The starting design was a nanobody modelled against the bacterial hydrogenase maturation factor HybF, with its CDR3 loop lying along one of the target's strands.

Target: MHELSLCQSAVEIIQRQAEQHDVKRVTAVWLEIGALSCVEESAVRFSFEIVCHGTVAQGCDLHIVYKPAQAWCWDCSQVVEIHQHDAQCPLCHGERLRVDTGDSLIVKSIEVE

Starting design: QVQLVEYGGGSVQAGGYLRLSCVASGSISRLSEIGWYRQAPGKERELVASISSGGSTYYADSVKGRFTISRDNAKNTVYLQMNSLKPEDTAVYYCAAVLITILPIRYWGQGTQVTVSS

Co-folded model of the target and the binder:
């Protein structure tokens, strides 16, 4: 997954919301990244700064939070949370897990002055 | 754009009181959560008190029993009554509010200085 493309999509969303609410300057952005995503935080921070150049979000504080992945444990017959690839079930320590590992980068919220 | 302006800051002696006001452009009934934050020099901004649209309040342990948050929707204003002030309450106080939309937006005021001398 290319971090620049994800950041471009995120900033487009921010720009549309800023226009809708007559926001002149975005001072902070909160991004949510799936914990199992194949994106690197330093690359996201670098790409986000580049893409924000010339927009209402230029120079904003970037906050990244991680969302745990959910997995179905076949041994426990329930949904569990996991934080890494190849994890064991945190309840029974079994390895029979179905994991939804799709990459994601979502704008969670913005801050303005 | 929603804008927040803080009033009521100043200097008082320990044991004194101040009342801060946060006046919003637009109706504060649309804002889901309105709160007061403070930032002392060299420290991170911390939540002091907040009030939800339903009237539920929160207070940080350091101010509980001394500070009271309230809202007046007709005046588009949120108040922070600060009693029994201590030197450690010295900070810039900021009003903040959240507008719930498809993408939540937090609005910040510019801040007002509160100084408590011993």
């Amino acid at each position: 997954m290319h971090e620049l493309s994800l950041c471009q999509s995120a900033v487009e969303i921010i720009q549309r919301q800023a226009e809708q609410h007559d926001v002149k300057r975005v001072t902070a952005v909160w991004l949510e990244i799936g914990a199992l995503s194949c994106v690197e935080e330093s690359a996201v921070r670098f790409s986000f700064e580049i893409v924000c150049h010339g927009t209402v979000a230029q120079g904003c504080d970037l906050h990244i939070v991680y969302k745990p992945a959910q997995a179905w444990c076949w041994d426990c017959s329930q949904v569990v949370e996991i934080h890494q690839h190849d994890a064991q079930c945190p309840l029974c320590h079994g390895e029979r897990l179905r994991v939804d590992t799709g990459d994601s980068l979502i704008v969670k919220s913005i801050e303005v002055e | 754009q929603v804008q927040l302006v803080e009033y009521g800051g100043g200097s008082v002696q320990a044991g004194g009181y101040l009342r801060l006001s946060c006046v919003a452009s637009g109706s504060i009934s649309r804002l889901s959560e309105i709160g007061w934050y403070r930032q002392a020099p060299g420290k991170e901004r911390e939540l002091v008190a907040s009030i939800s649209s339903g009237g539920s309040t929160y207070y940080a342990d350091s101010v509980k029993g001394r500070f009271t948050i309230s809202r007046d929707n007709a005046k588009n204003t949120v108040y922070l009554q600060m009693n029994s002030l201590k030197p450690e309450d010295t900070a810039v106080y900021y009003c903040a509010a959240v507008l719930i939309t498809i993408l939540p937006i937090r609005y910040w005021g510019q801040g007002t200085q509160v100084t408590v001398s011993s």

Numbering is sequential along each chain, not by an antibody scheme. Binder P104, R106 and W108 formed backbone hydrogen bonds with target strand residues I110 and V112, as neighboring strands do in a sheet. Binder L99, T101, L103 and I105 reached Q17 or H21 on a target helix.

All structures and outcomes here come from computation, and no affinity was measured. Each candidate was made from, and compared with, the best design so far, called the template.

## Candidate 1

L99Y, T101R, I105N and R106F came together in CDR3. L99 and T101 had touched target H21, I105 had lain against H21, I110 and V112, and R106 had paired with the strand. The calculation strongly disfavored this candidate. It had no reliable pose, and the failure could not be assigned to any one change.

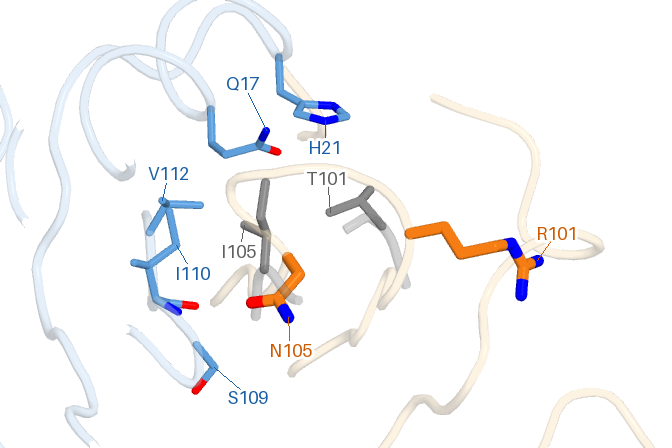
T101R and I105N, overlaid on the template's pose near target Q17, H21, I110 and V112, with old side chains gray, new ones orange and target residues blue. Only one of the repeated predictions is pictured each time, with dashes for its possible hydrogen bonds; a bond that most other predictions lack is treated as absent in the text.

## Candidate 2

L31F replaced a CDR1 leucine that had no steady contact with the target. The candidate scored above the template and took its place. F31 made no lasting contact either, so the contacts did not explain the gain.

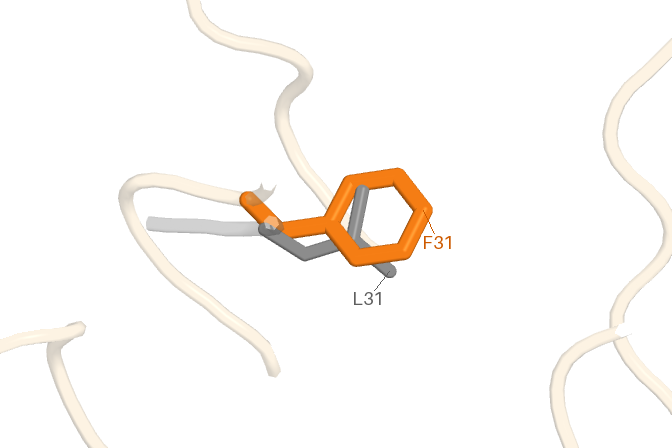
L31F, with no target residue near enough to draw.

## Candidate 3

P104A altered a residue whose backbone was hydrogen-bonded to target I110. The modelled interaction got stronger, and the change was kept. A104 retained that bond, added a backbone bond to K108 and rested against S109. Binder I102 gained contact with Q17, while L103 left S109. Proline has no backbone NH to donate, so alanine probably let the strand pairing extend.

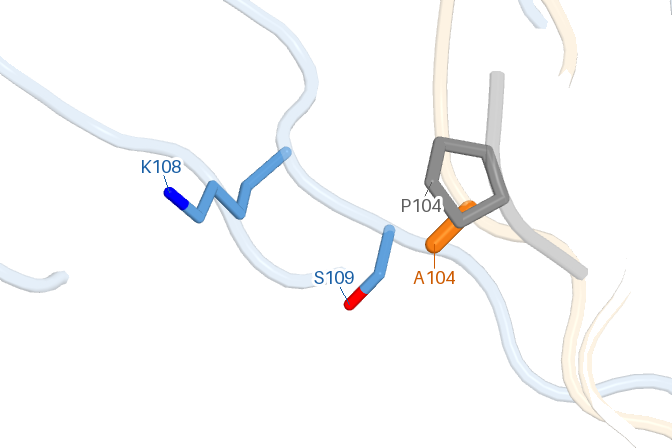
P104A beside target K108 and S109.

## Candidate 4

I105V shortened the side chain lying among target H21, I110 and V112. This was predicted to destabilize the complex severely, and no dependable pose emerged. Valine is only one carbon smaller, which suggested that this spot between helix and strand needed a close fit.

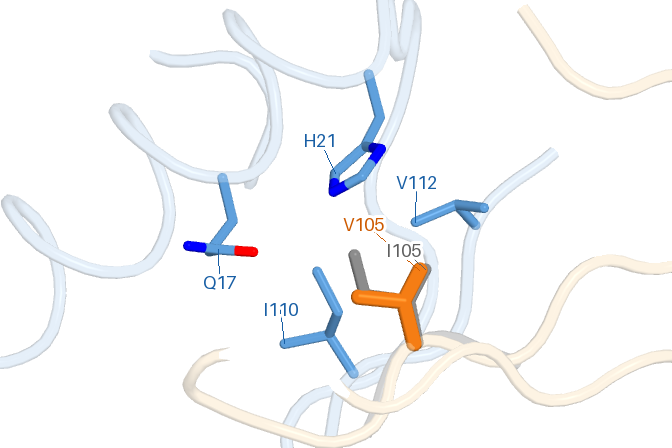
I105V with target Q17, H21, I110 and V112.

## Candidate 5

L99I, I102V, A104W and Y107H changed residues that had touched, respectively, target H21, Q17, the K108 to I110 stretch, and V112. The combination was far inferior by the score. I99 only grazed H21, and binder R106 lost its packing against E111, although the other changed positions kept their contacts. Those losses may have contributed, but no change was isolated.

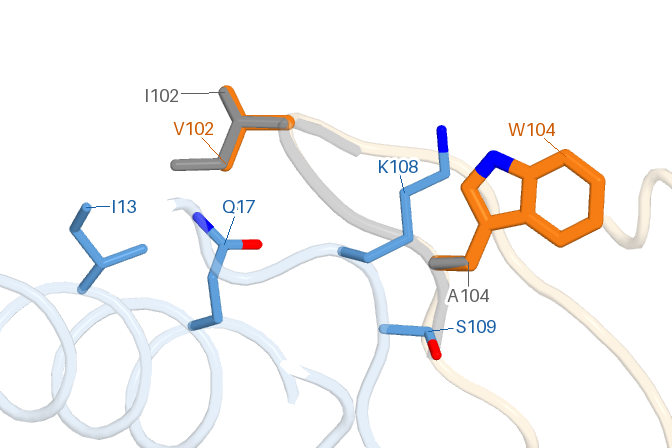
A104W and I102V near target I13, Q17, K108 and S109.

## Candidate 6

L103I moved the branch point of a side chain that lay against target Q17, V107 and I110. The candidate scored about level with the template, which stayed. I103 touched the same residues, so a nonpolar side chain of equal size apparently served as well.

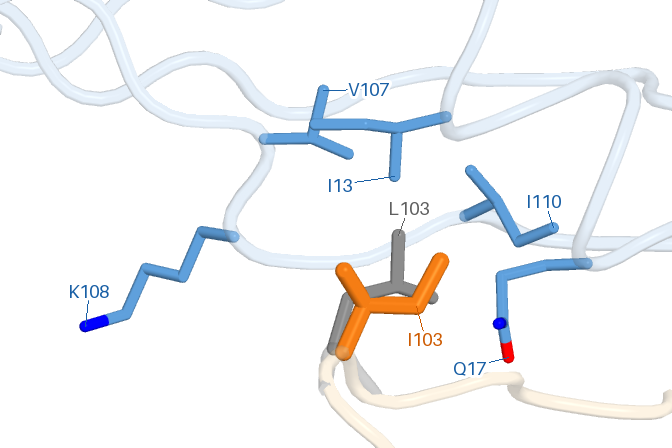
L103I among target Q17, V107 and I110.

## Candidate 7

R106Y replaced an arginine that packed against target E111 while its backbone bonded to I110 and V112. The modelled interaction got weaker. Y106 kept those contacts and added S109, but binder Q1 lost hydrogen bonds to target D22 and K24. Removing a positive charge beside the acidic E111 may have cost more than the added packing returned.

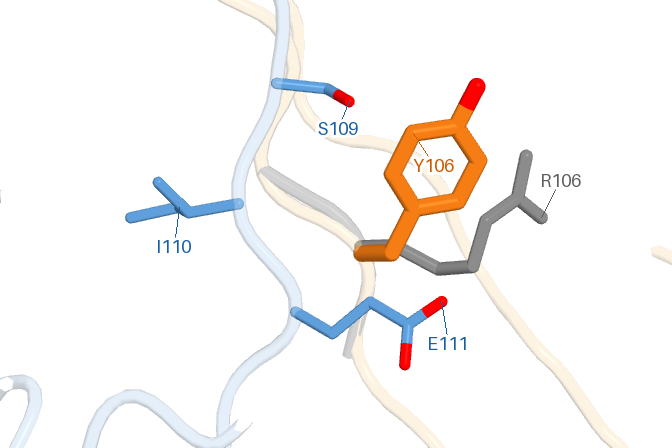
R106Y over target S109, I110 and E111.

## Candidate 8

I105Q put a polar amide where isoleucine had met target H21, I110 and V112. It scored far below the template, and the binder could not be placed with confidence. Glutamine probably fitted poorly here, and burying its amide without hydrogen-bond partners would be costly.

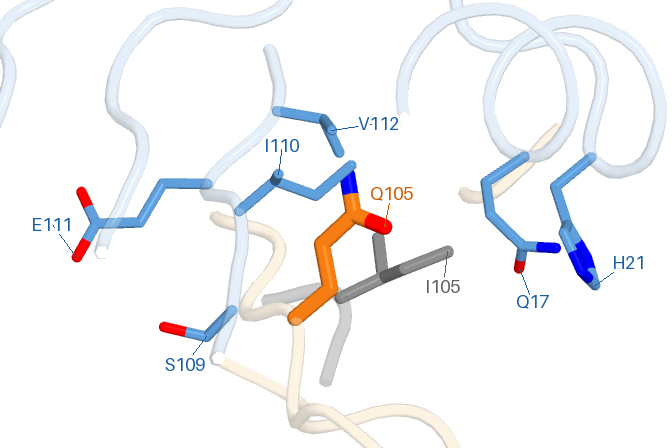
I105Q, overlaid on the template's pose near target H21, I110 and V112.

## Candidate 9

T101E, L103E, A104H and R106L were made at once. T101 had been hydrogen-bonded to target Q17 and touched H21, L103 had met Q17, V107 and I110, and A104 and R106 had paired with the strand. The set was heavily disfavored by the calculation and gave no trustworthy pose. A charge at the largely nonpolar site of L103 was one plausible cause among several.

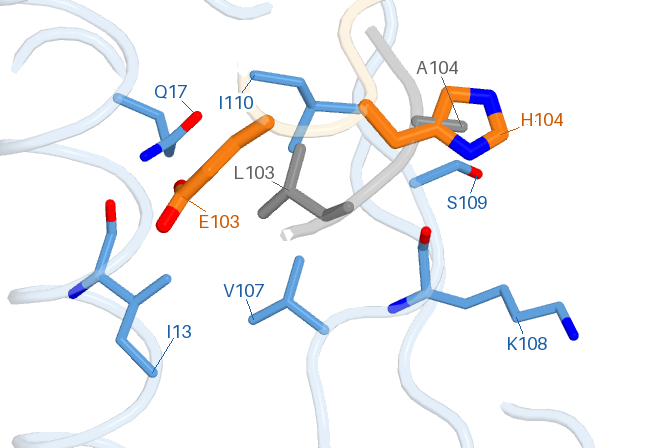
A104H and L103E, overlaid on the template's pose near target Q17, V107, K108 and I110.

## Candidate 10

L103V trimmed the leucine that spanned target Q17, V107 and I110. The result was inferior by the score. V103 reached only target V107, so it was probably too short to bridge helix and strand as leucine and isoleucine had.

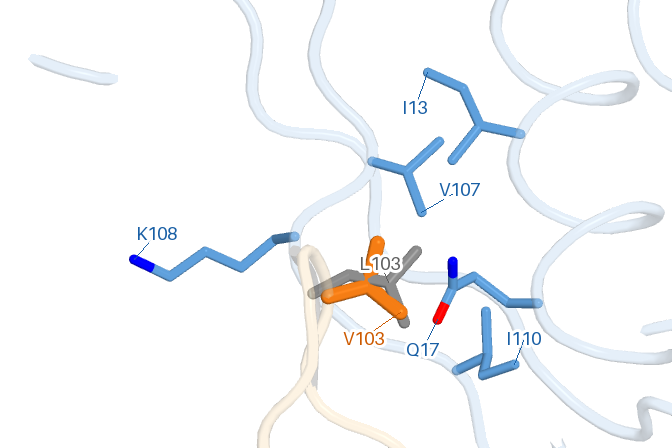
L103V with target Q17, V107 and I110.

## Candidate 11

I102V shortened a side chain resting on target Q17. The calculation showed no real preference, and the template was retained. V102 still touched Q17, so the extra carbon seemed dispensable. Binder Q1 again lost its bonds to target D22 and K24, which made that loss a doubtful explanation for candidate 7.

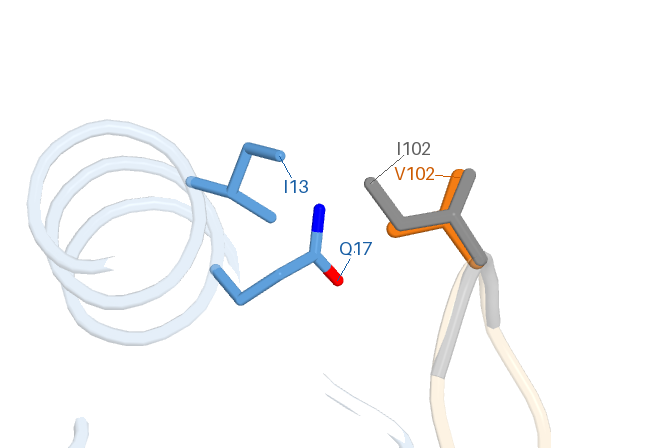
I102V near target I13 and Q17.

## Candidate 12

T101E, this time alone, replaced the threonine that bonded to target Q17 and leaned on H21. It was predicted to destabilize the complex. E101 formed a hydrogen bond to H21 but lost both original contacts. The small, neutral threonine probably sat better against the helix than a longer, charged side chain.

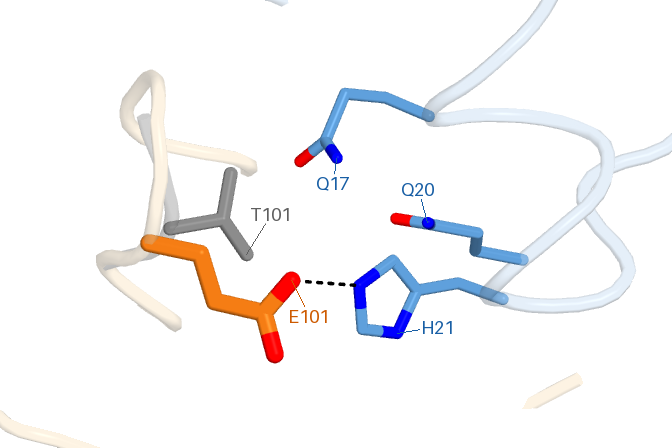
T101E beside target Q17, Q20 and H21.

## Candidate 13

I34L in CDR1 and Y58A in CDR2 were combined with I100Y and Y107V in CDR3. Of the old residues, only binder Y107 had steadily touched the target, at V112. The calculation favored this candidate, and all four changes entered the template. Binder V107 just brushed V112, the other three made no steady contact, and R106 lost its packing against E111. The contacts did not account for the gain, and no single change could be credited.

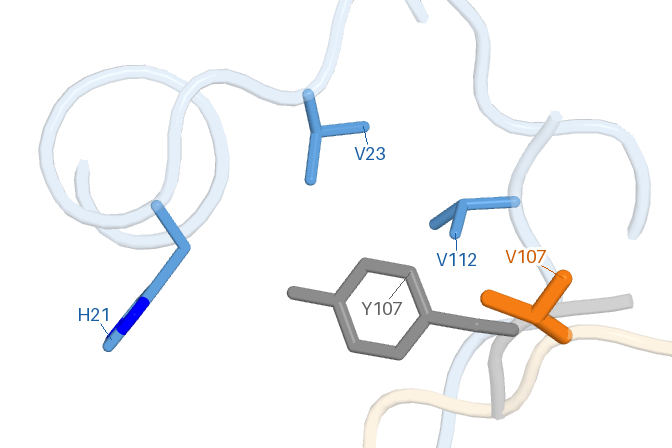
Y107V near target H21, V23 and V112.

## Candidate 14

L103Y placed an aromatic ring where leucine had touched target Q17, V107 and I110. The modelled interaction got much weaker, with no reliable pose. Tyrosine was probably too bulky for a site that had accommodated leucine and isoleucine.

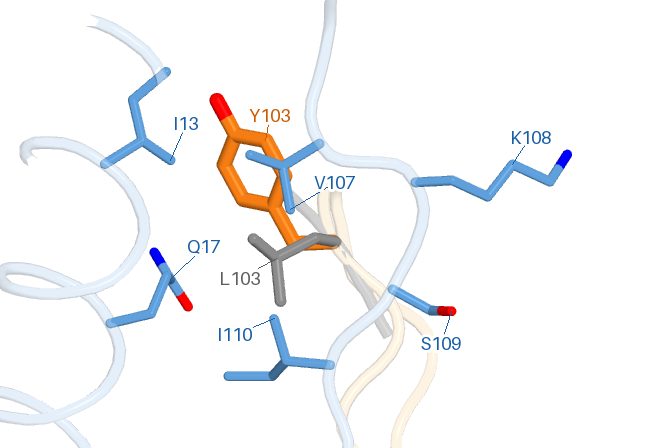
L103Y among target I13, Q17, V107 and I110.

## Candidate 15

I105T introduced a smaller, hydroxyl-bearing residue at the contact with target H21, I110 and V112. By the score it was far inferior, and its placement was uncertain. Threonine shares isoleucine's branching near the backbone, but so did valine, so the full nonpolar bulk seemed to be needed too.

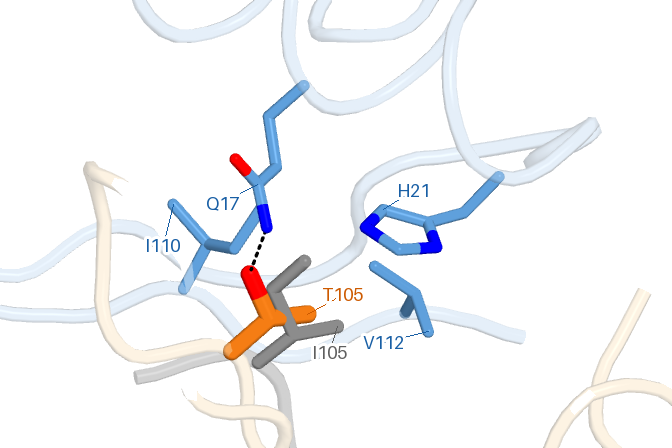
I105T with target H21, I110 and V112.

## Candidate 16

V107E changed the binder valine that had only a slight contact with target V112. The candidate scored below the template and was dropped. E107 packed more fully against V112, but its negative charge may have been ill suited to a nonpolar residue flanked by target E111 and E113.

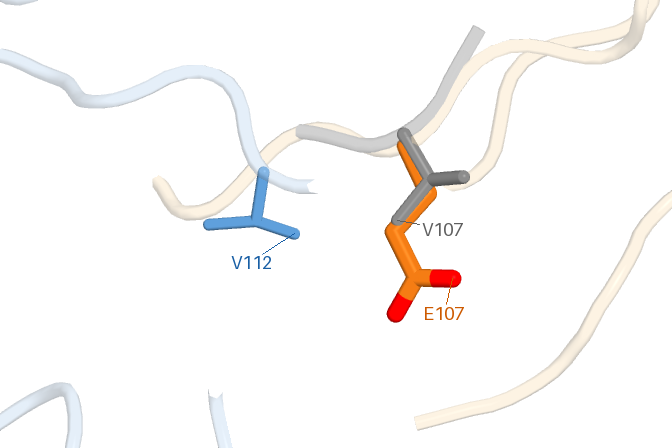
Binder V107E beside target V112.

## The final design

Candidate 13 was the best overall, carrying L31F, I34L, Y58A, I100Y, P104A and Y107V. It scored far above the starting design, and its interface was predicted with confidence.

Final design: QVQLVEYGGGSVQAGGYLRLSCVASGSISRFSELGWYRQAPGKERELVASISSGGSTAYADSVKGRFTISRDNAKNTVYLQMNSLKPEDTAVYYCAAVLYTILAIRVWGQGTQVTVSS

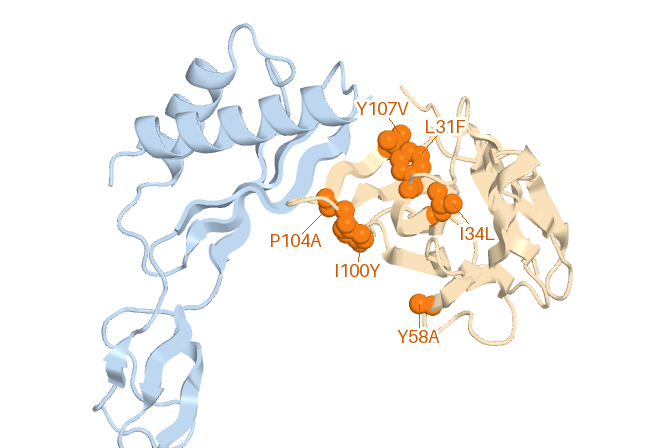
The final complex, with the target pale blue, the binder pale orange and side chains that differ from the start as orange spheres.

## What HybF wants from a binder

The predictions favored a CDR3 that paired with the target strand from K108 to V112 while packing against the neighboring helix. Binder positions 104 and 106 supplied the backbone bonds, with alanine preferred to proline at 104 and arginine to tyrosine at 106. Framework W108 added a hydrogen bond to target E111.

Binder positions 103 and 105 bridged helix and strand with nonpolar side chains. Position 105 tolerated none of the tested replacements for isoleucine, while 103 took leucine or isoleucine. Along the helix, the favored design had L99 against target H21 and T101 against Q17 and H21, and either isoleucine or valine served at 102.

The calculations argued against smaller or polar residues at binder position 105, a shorter or aromatic one at 103, and glutamate at 101 or 107. Added contacts did not guarantee a stronger predicted interaction, and some gains came without any.